# Binding an Arginine-Rich Face of an S4 Domain

An arginine projects from a helix of the target, offering a charged tip for salt bridges and a long stem for packing. It belongs to a basic patch on an RNA-binding S4 domain-containing protein from Bacteroidota.

Target sequence: MRVDKFLWAVRVFKTRSMASQHCREGKVFVDGKAVKPAREVKVGEVVNVRKGAVTFSYEVVSFPRSRVGAALVPDHMRDVTAPEEKEKLEMIRLAQQDRPKGVGRPTKRDRRDWEKAFRS

Starting minibinder, 90 residues: PNPMFKVLQAFDIAVEAAGGDPLRMLRRMERYVRREMRRVRGSKKAVRALKRLIRRIRRVAKRVKPSDTVDDVMDRVMDAHDDVWDDYEQ

Predicted structure:
Amino acid sequence: MRVDKFLWAVRVFKTRSMASQHCREGKVFVDGKAVKPAREVKVGEVVNVRKGAVTFSYEVVSFPRSRVGAALVPDHMRDVTAPEEKEKLEMIRLAQQDRPKGVGRPTKRDRRDWEKAFRS
Amino acid sequence: PNPMFKVLQAFDIAVEAAGGDPLRMLRRMERYVRREMRRVRGSKKAVRALKRLIRRIRRVAKRVKPSDTVDDVMDRVMDAHDDVWDDYEQ
């Protein structure tokens, strides 16, 4: 199965075109190498997807016939994202919460880190 | 922006509008590729690539079988788009 179709079918991307574009932007990796949209993935391979500062990792469990509902995703894909990447995501979420006024203002670095984390 | 990205984004609209009909999807895709070709008419390279993509879409349409799903036809279109994109970047 093409990697772009797989990522769409397991709901990592809303459309096949978004998945294909992400591959073309060099943001999808298998075996440490950026892959083209047409790269066929195999059961047991791990697909790494960079979204901003966070790299998500998805193990291929099986090939769905087509795009599946969210409840069926675990039958076909296992999220094996490294704990370090999950910590980055949590820190980004916390940094985006409003800061209490009177404690201090966000620095340029704080804002830049937030923006970087969510840019592709 | 790269015309191959632009037509790729437009393909999502064609899928939604097709209502599960592969031939309707392909006709709308060709229409969007022709629109992009008009927009980039000042680039011989871009026009050549988009003309090649139209020929590939028409070839896919000629080979659609009654048993083919929209997903089966989409697979062939995405393969064609990849081939044209790879040549465009050379």

That arginine is the target's Arg24. Helix 4 of the binder lays aspartates against it and against target Arg2, Lys5, Arg16 and Lys36, while helix 1 meets target Thr15, Ser17 and Gln21. All structures and effects described here come from computation, not experiment. Each design is built on, and compared with, the best so far, called the working design.

## Helix 4 beside target Arg24

W85M replaces the binder's Trp85, which rests against target Arg24. The substitution is predicted to be neutral. Methionine covers the same arginine, and binder Gln9 gains a hydrogen bond to target Gln21. The aromatic ring seems dispensable, but the starting sequence remains the working design.

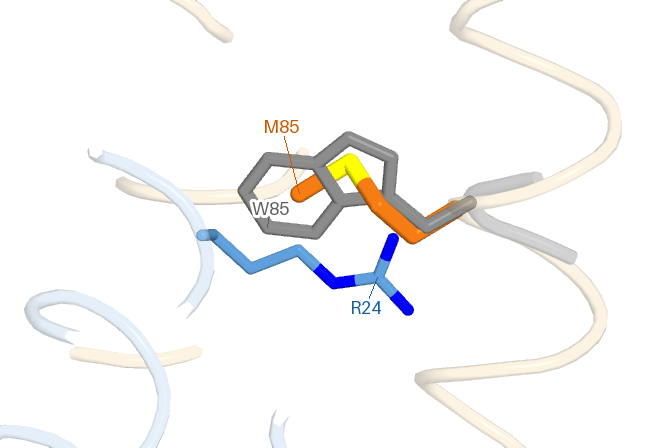
W85M beside target Arg24, with the old side chain gray, the new one orange and target residues blue. Only one of the repeated predictions is pictured each time, with dashes for its possible hydrogen bonds; the text follows the consensus of the predictions, so the two can differ.

D82S removes a binder aspartate that forms salt bridges with target Arg2 and Arg24. Predicted binding is stronger, and this becomes the working design. Serine hydrogen-bonds to Arg2 and keeps the backbone hydrogen bond to Arg24. With binder Asp79 and Asp86 already pairing with these arginines, another carboxylate may cost more in desolvation and repulsion than it returns.

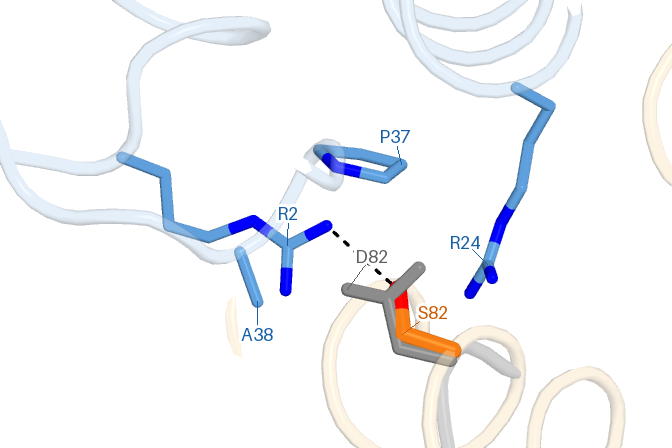
D82S near target Arg2 and Arg24, with the old binder laid onto the new pose.

## Helix 1 and the edges of the site

In L8F/I13F/D79N, binder Leu8 lies against target Ser17, Ile13 has no lasting contact, and Asp79 pairs with target Arg2. The design is predicted to be strongly deleterious. Phe8 touches target Ser17 and Ser20 but lacks leucine's backbone hydrogen bond to Ser17. Asn79 only hydrogen-bonds to Arg2, and binder Ser82 loses its backbone bond to target Arg24. Added bulk, lost charge or both could be responsible.

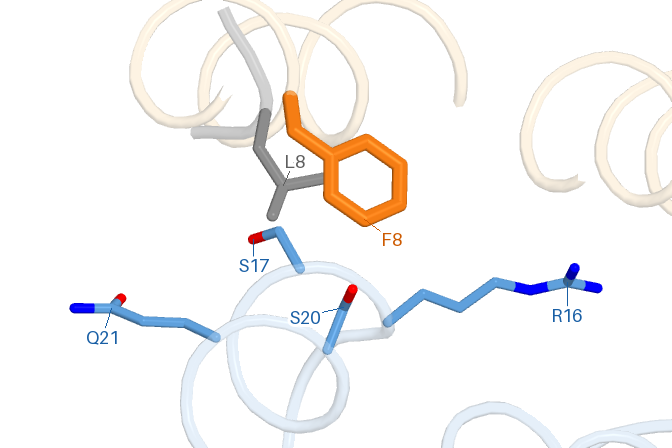
L8F among target Arg16, Ser17, Ser20 and Gln21.

F5H/I13Y/M74H changes binder Ile13 together with Phe5 and Met74, which lean on target Gln21 and Arg16, respectively. Predicted binding is weaker. The histidines keep those partners, and His5 adds a hydrogen bond to Gln21. Polar rings may pack less favorably here, though no substitution is isolated.

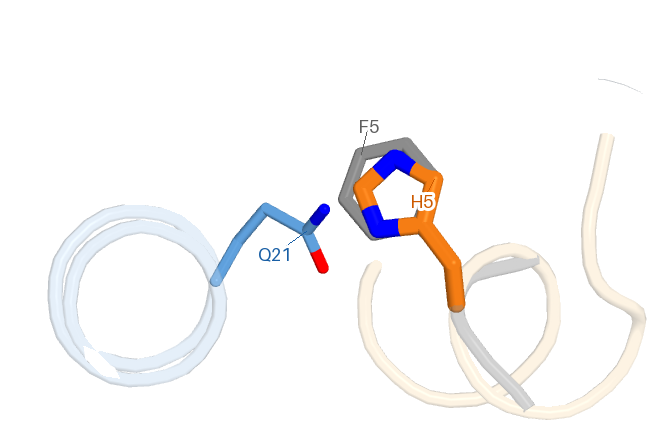
F5H beside target Gln21, with the old binder laid onto the new pose.

E16M/R35N/D71E alters binder Asp71, which hydrogen-bonds to target Ser66, and two residues without stable contacts. The combination is predicted to be deleterious. Glu71 preserves the bond, so the contacts leave the loss unexplained.

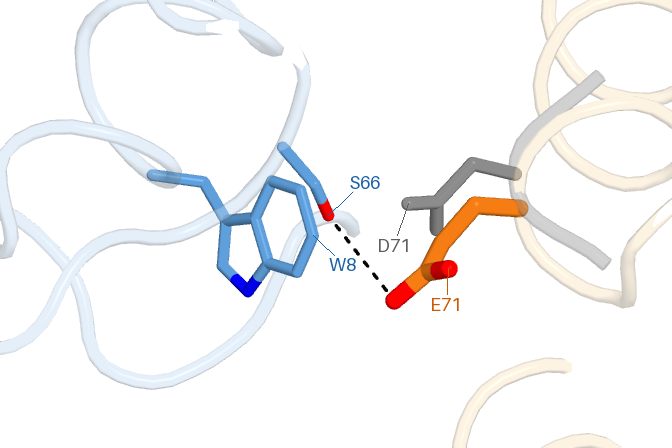
D71E with target Trp8 and Ser66.

E16Y changes only binder Glu16, which has no regular partner on the target. Predicted binding weakens. Tyrosine finds no partner either. Since both designs lacking Glu16 fare worse, its charge may help through long-range attraction to the basic site.

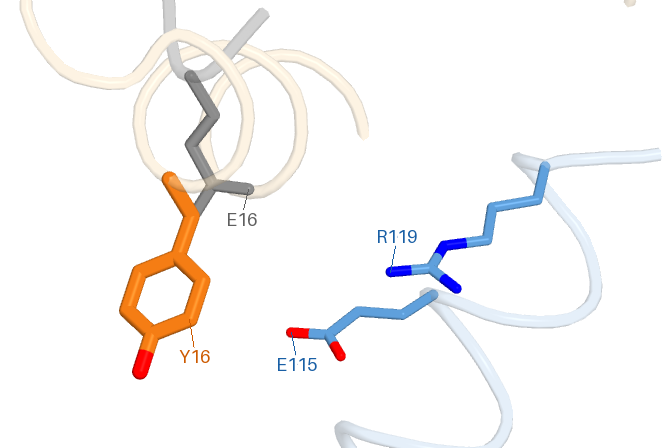
E16Y with target Glu115 and Arg119.

F5V/D12V/M78E replaces binder Phe5, which lies against target Gln21; Asp12, which hydrogen-bonds to target Thr15 and Ser17; and Met78, which touches target Arg16. Predicted binding is much weaker, and the complex cannot be modelled reliably. Valine cannot reproduce aspartate's side-chain hydrogen bonds, which is one plausible cause among several.

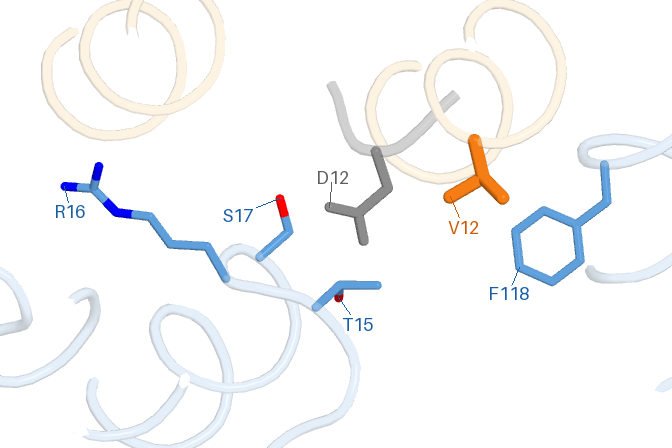
D12V with target Thr15, Arg16, Ser17 and Phe118.

D12T/M78F/D86N changes binder Asp12 and Met78 along with Asp86, the salt-bridge partner of target Arg24 and Lys36. The predicted effect is strongly deleterious. The binder's placement is uncertain, so the loss of two interface carboxylates is only a possible explanation.

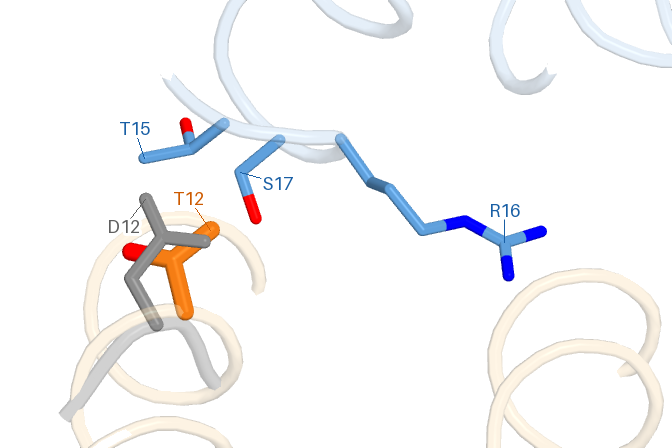
D12T near target Thr15, Arg16 and Ser17, with the variant laid onto the working design's pose.

L8V shortens the binder leucine that sits against target Ser17. Predicted binding becomes much weaker. Valine still touches the serine, but the backbone hydrogen bond disappears, as it does with phenylalanine. Leucine's shape probably holds helix 1 at the spacing this bond needs.

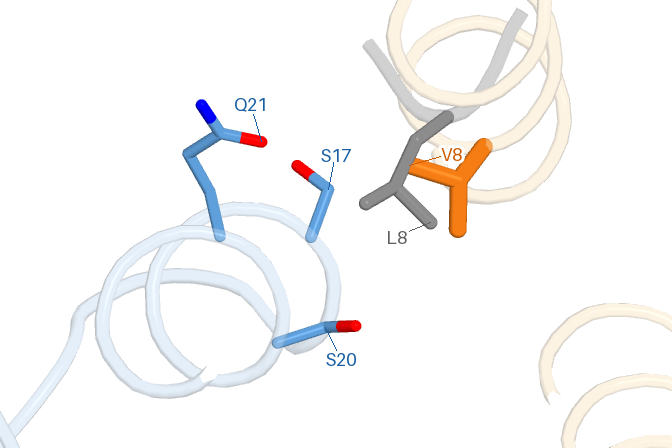
L8V beside target Ser17, Ser20 and Gln21.

## The basic patch and its polar neighbors

F5L/A10G/W85E involves binder Phe5 on target Gln21, Trp85 on target Arg24, and Ala10, which has no lasting contact. It is predicted to be deleterious. Leu5 now meets Arg24 instead of Gln21, and Glu85 lies against that arginine without forming a salt bridge. Lost aromatic surface or glycine's tendency to loosen helices may contribute.

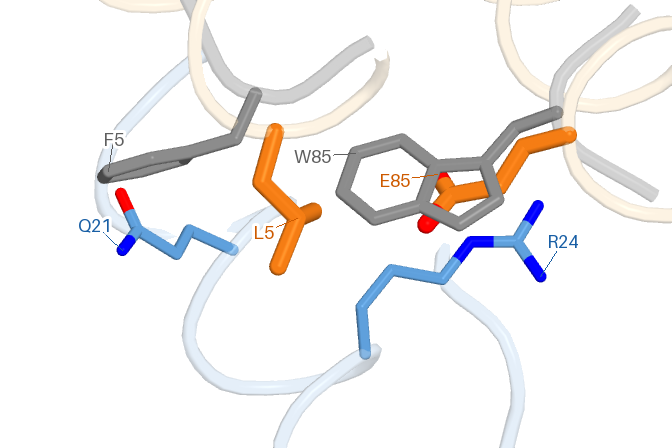
F5L and W85E with target Gln21 and Arg24.

E89Q removes the charge from binder Glu89, which makes no persistent contact. Predicted binding is essentially unchanged, and the substitution is not kept. Glutamine is equally unengaged, consistent with a tolerant position near the chain's end.

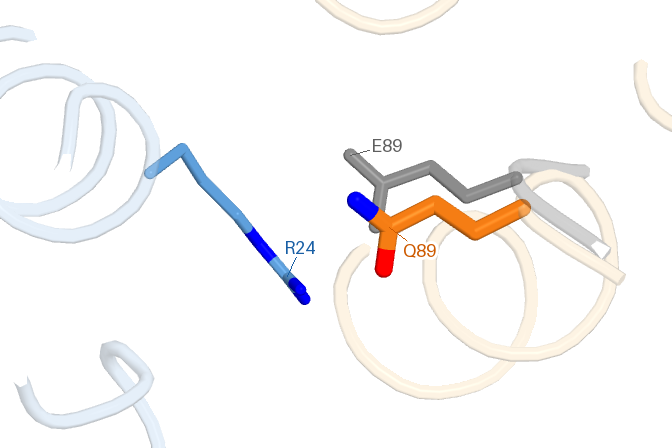
E89Q with target Arg24.

M74E puts a carboxylate where binder Met74 rests on target Arg16. Predicted binding is weaker, although glutamate keeps the packing and adds a salt bridge to Arg16. Binder Asp75 already pairs with this arginine, so nonpolar cover may be worth more than further charge. The design containing His74 fits this reading.

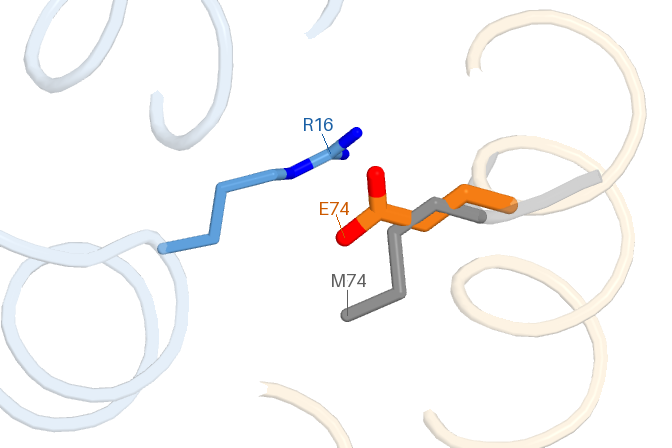
M74E against target Arg16.

F5S/D75Y/M78N replaces binder Asp75, which pairs with target Lys5 and Arg16, and the packing residues Phe5 and Met78. It is predicted to be strongly deleterious, and no dependable binding arrangement emerges. Removing charge pairing and nonpolar surface together may leave too little to position the helices.

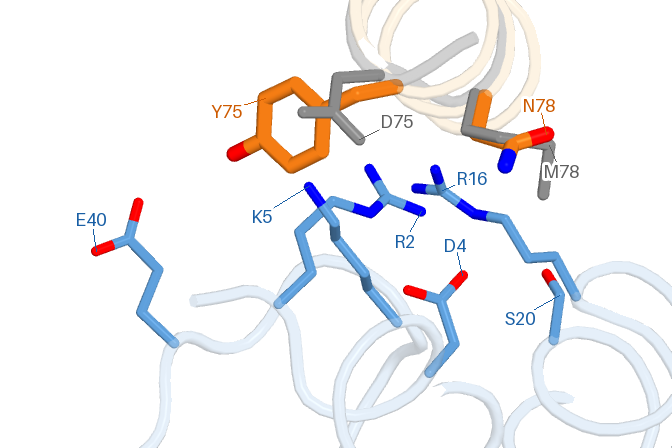
D75Y and M78N near target Arg2, Lys5 and Arg16, with the variant laid onto the working design's pose.

D79N/D86N/E89K changes the binder's unpaired Glu89 and the aspartates that engage target Arg2, Arg24 and Lys36. The result is weaker predicted binding. Asn79 hydrogen-bonds to Arg2 and Asn86 to Arg24, but their salt bridges are gone, and Lys89 finds no partner. Amides appear to be incomplete replacements for charge here.

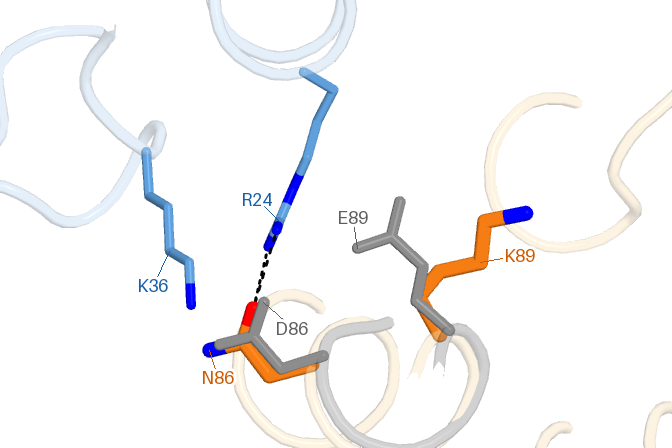
D86N and E89K with target Arg24 and Lys36.

## Target Thr15 and Ser17

D12Y exchanges only the binder aspartate that hydrogen-bonds to target Thr15 and Ser17. Predicted binding is far weaker, with no trustworthy model of the complex. As with the designs carrying valine or threonine here, the result suggests that these hydroxyls favor a compact carboxylate.

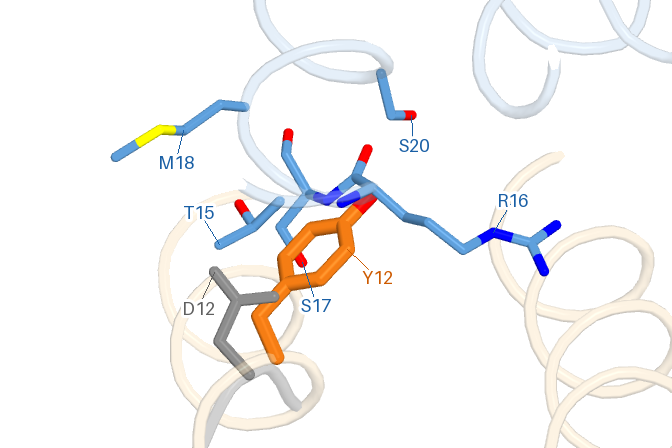
D12Y near target Thr15, Arg16 and Ser17, with the variant laid onto the working design's pose.

Q9E/D12E/D79E charges binder Gln9, currently without a steady partner, and lengthens Asp12 and Asp79, the latter paired with target Arg2. The design is predicted to be strongly deleterious. Glu9 only grazes target Gln21, and Glu79 keeps its salt bridge. Glu12 hydrogen-bonds to target Thr15 but merely touches Ser17, suggesting that length matters alongside charge, although its effect is not isolated.

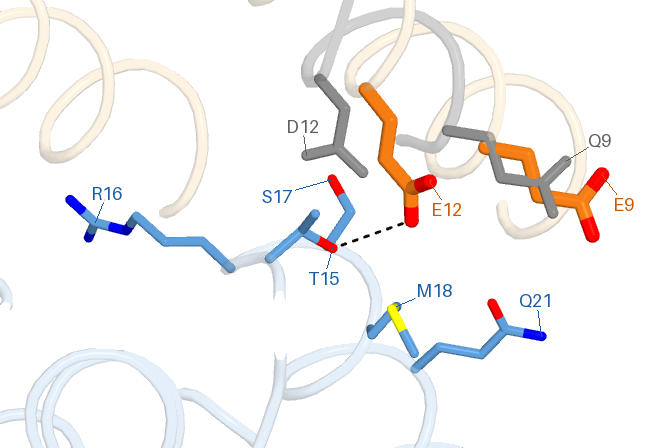
D12E and Q9E with target Thr15, Ser17 and Gln21.

## Along helix 4, from target Lys5 to Arg24

F5Y/D75E/E89R alters binder Phe5 on target Gln21, Asp75 between target Lys5 and Arg16, and the unpaired Glu89. It is predicted to be neutral and is not carried forward. The binder shifts: Tyr5 also reaches target Ser17, and Glu75 pairs with Arg16 while only touching Lys5. Binder Asp12 gains packing and a hydrogen bond to the Ser17 backbone, whereas Leu8 loses its backbone bond and Met74 leaves Arg16. Gains and losses seem to cancel.

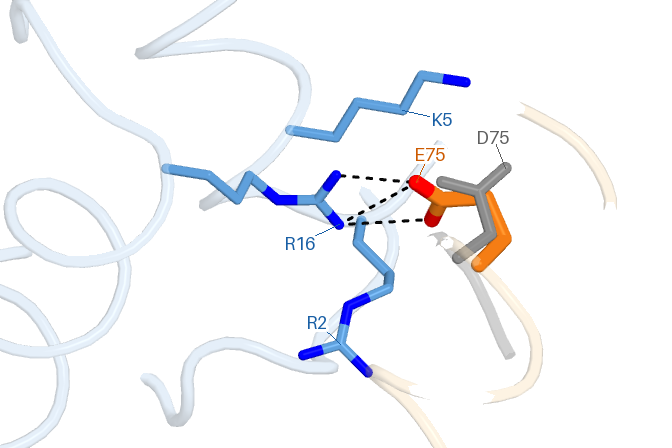
D75E among target Arg2, Lys5 and Arg16.

A17K/E30D/W85M replaces binder Trp85, on target Arg24, together with Ala17 and Glu30, which lack stable contacts. It is predicted to be beneficial and becomes the working design. Met85 lies against Arg24, while Lys17 and Asp30 remain unengaged. W85M alone is neutral in the starting sequence, and the contacts do not explain the gain, so the credit belongs to the combination.

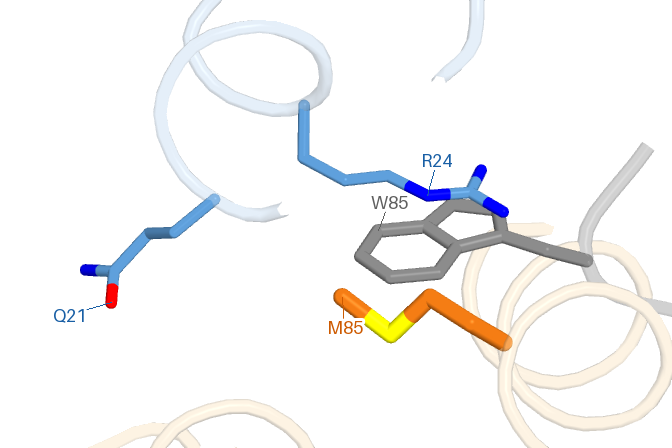
W85M with target Gln21 and Arg24.

## The whole interface

The best design carries A17K/E30D/D82S/W85M, and its predicted binding is much stronger than that of the starting sequence. Its confidently modelled interface also has binder Gln9 hydrogen-bonded to target Gln21 and binder Glu89 paired with target Arg24.

Final sequence: PNPMFKVLQAFDIAVEKAGGDPLRMLRRMDRYVRREMRRVRGSKKAVRALKRLIRRIRRVAKRVKPSDTVDDVMDRVMDAHSDVMDDYEQ

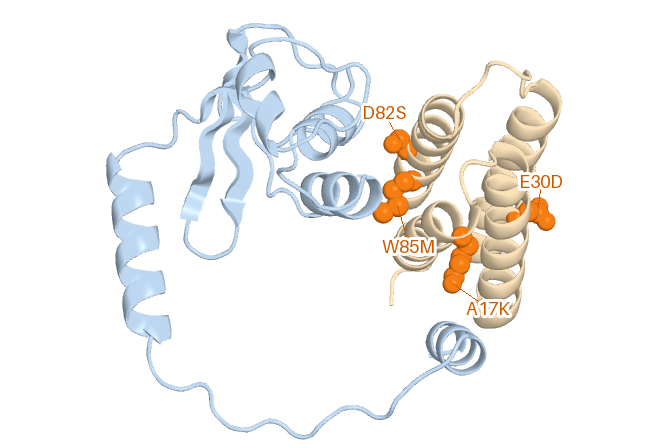
The final complex, with the target pale blue, the binder pale orange and the substituted side chains as orange spheres.

On binder helix 1, the predictions most clearly favor leucine at position 8, against target Ser17, and aspartate at 12, bonded to target Thr15 and Ser17. Phenylalanine or tyrosine appears to suit position 5, against target Gln21, and Glu16 seems worth keeping despite its lack of contacts.

On helix 4, they favor carboxylates at 75, 79 and 86, facing the target's arginines and lysines, although this evidence comes from combined substitutions. Around these sit methionines at 74 and 78 to cover target Arg16, a small polar serine at 82, and methionine or tryptophan at 85 against target Arg24.

The predictions argue against resizing positions 8 or 12, neutralizing several acids at once, and assuming that every available salt bridge helps: at positions 74 and 82, an uncharged side chain fares better than an acid.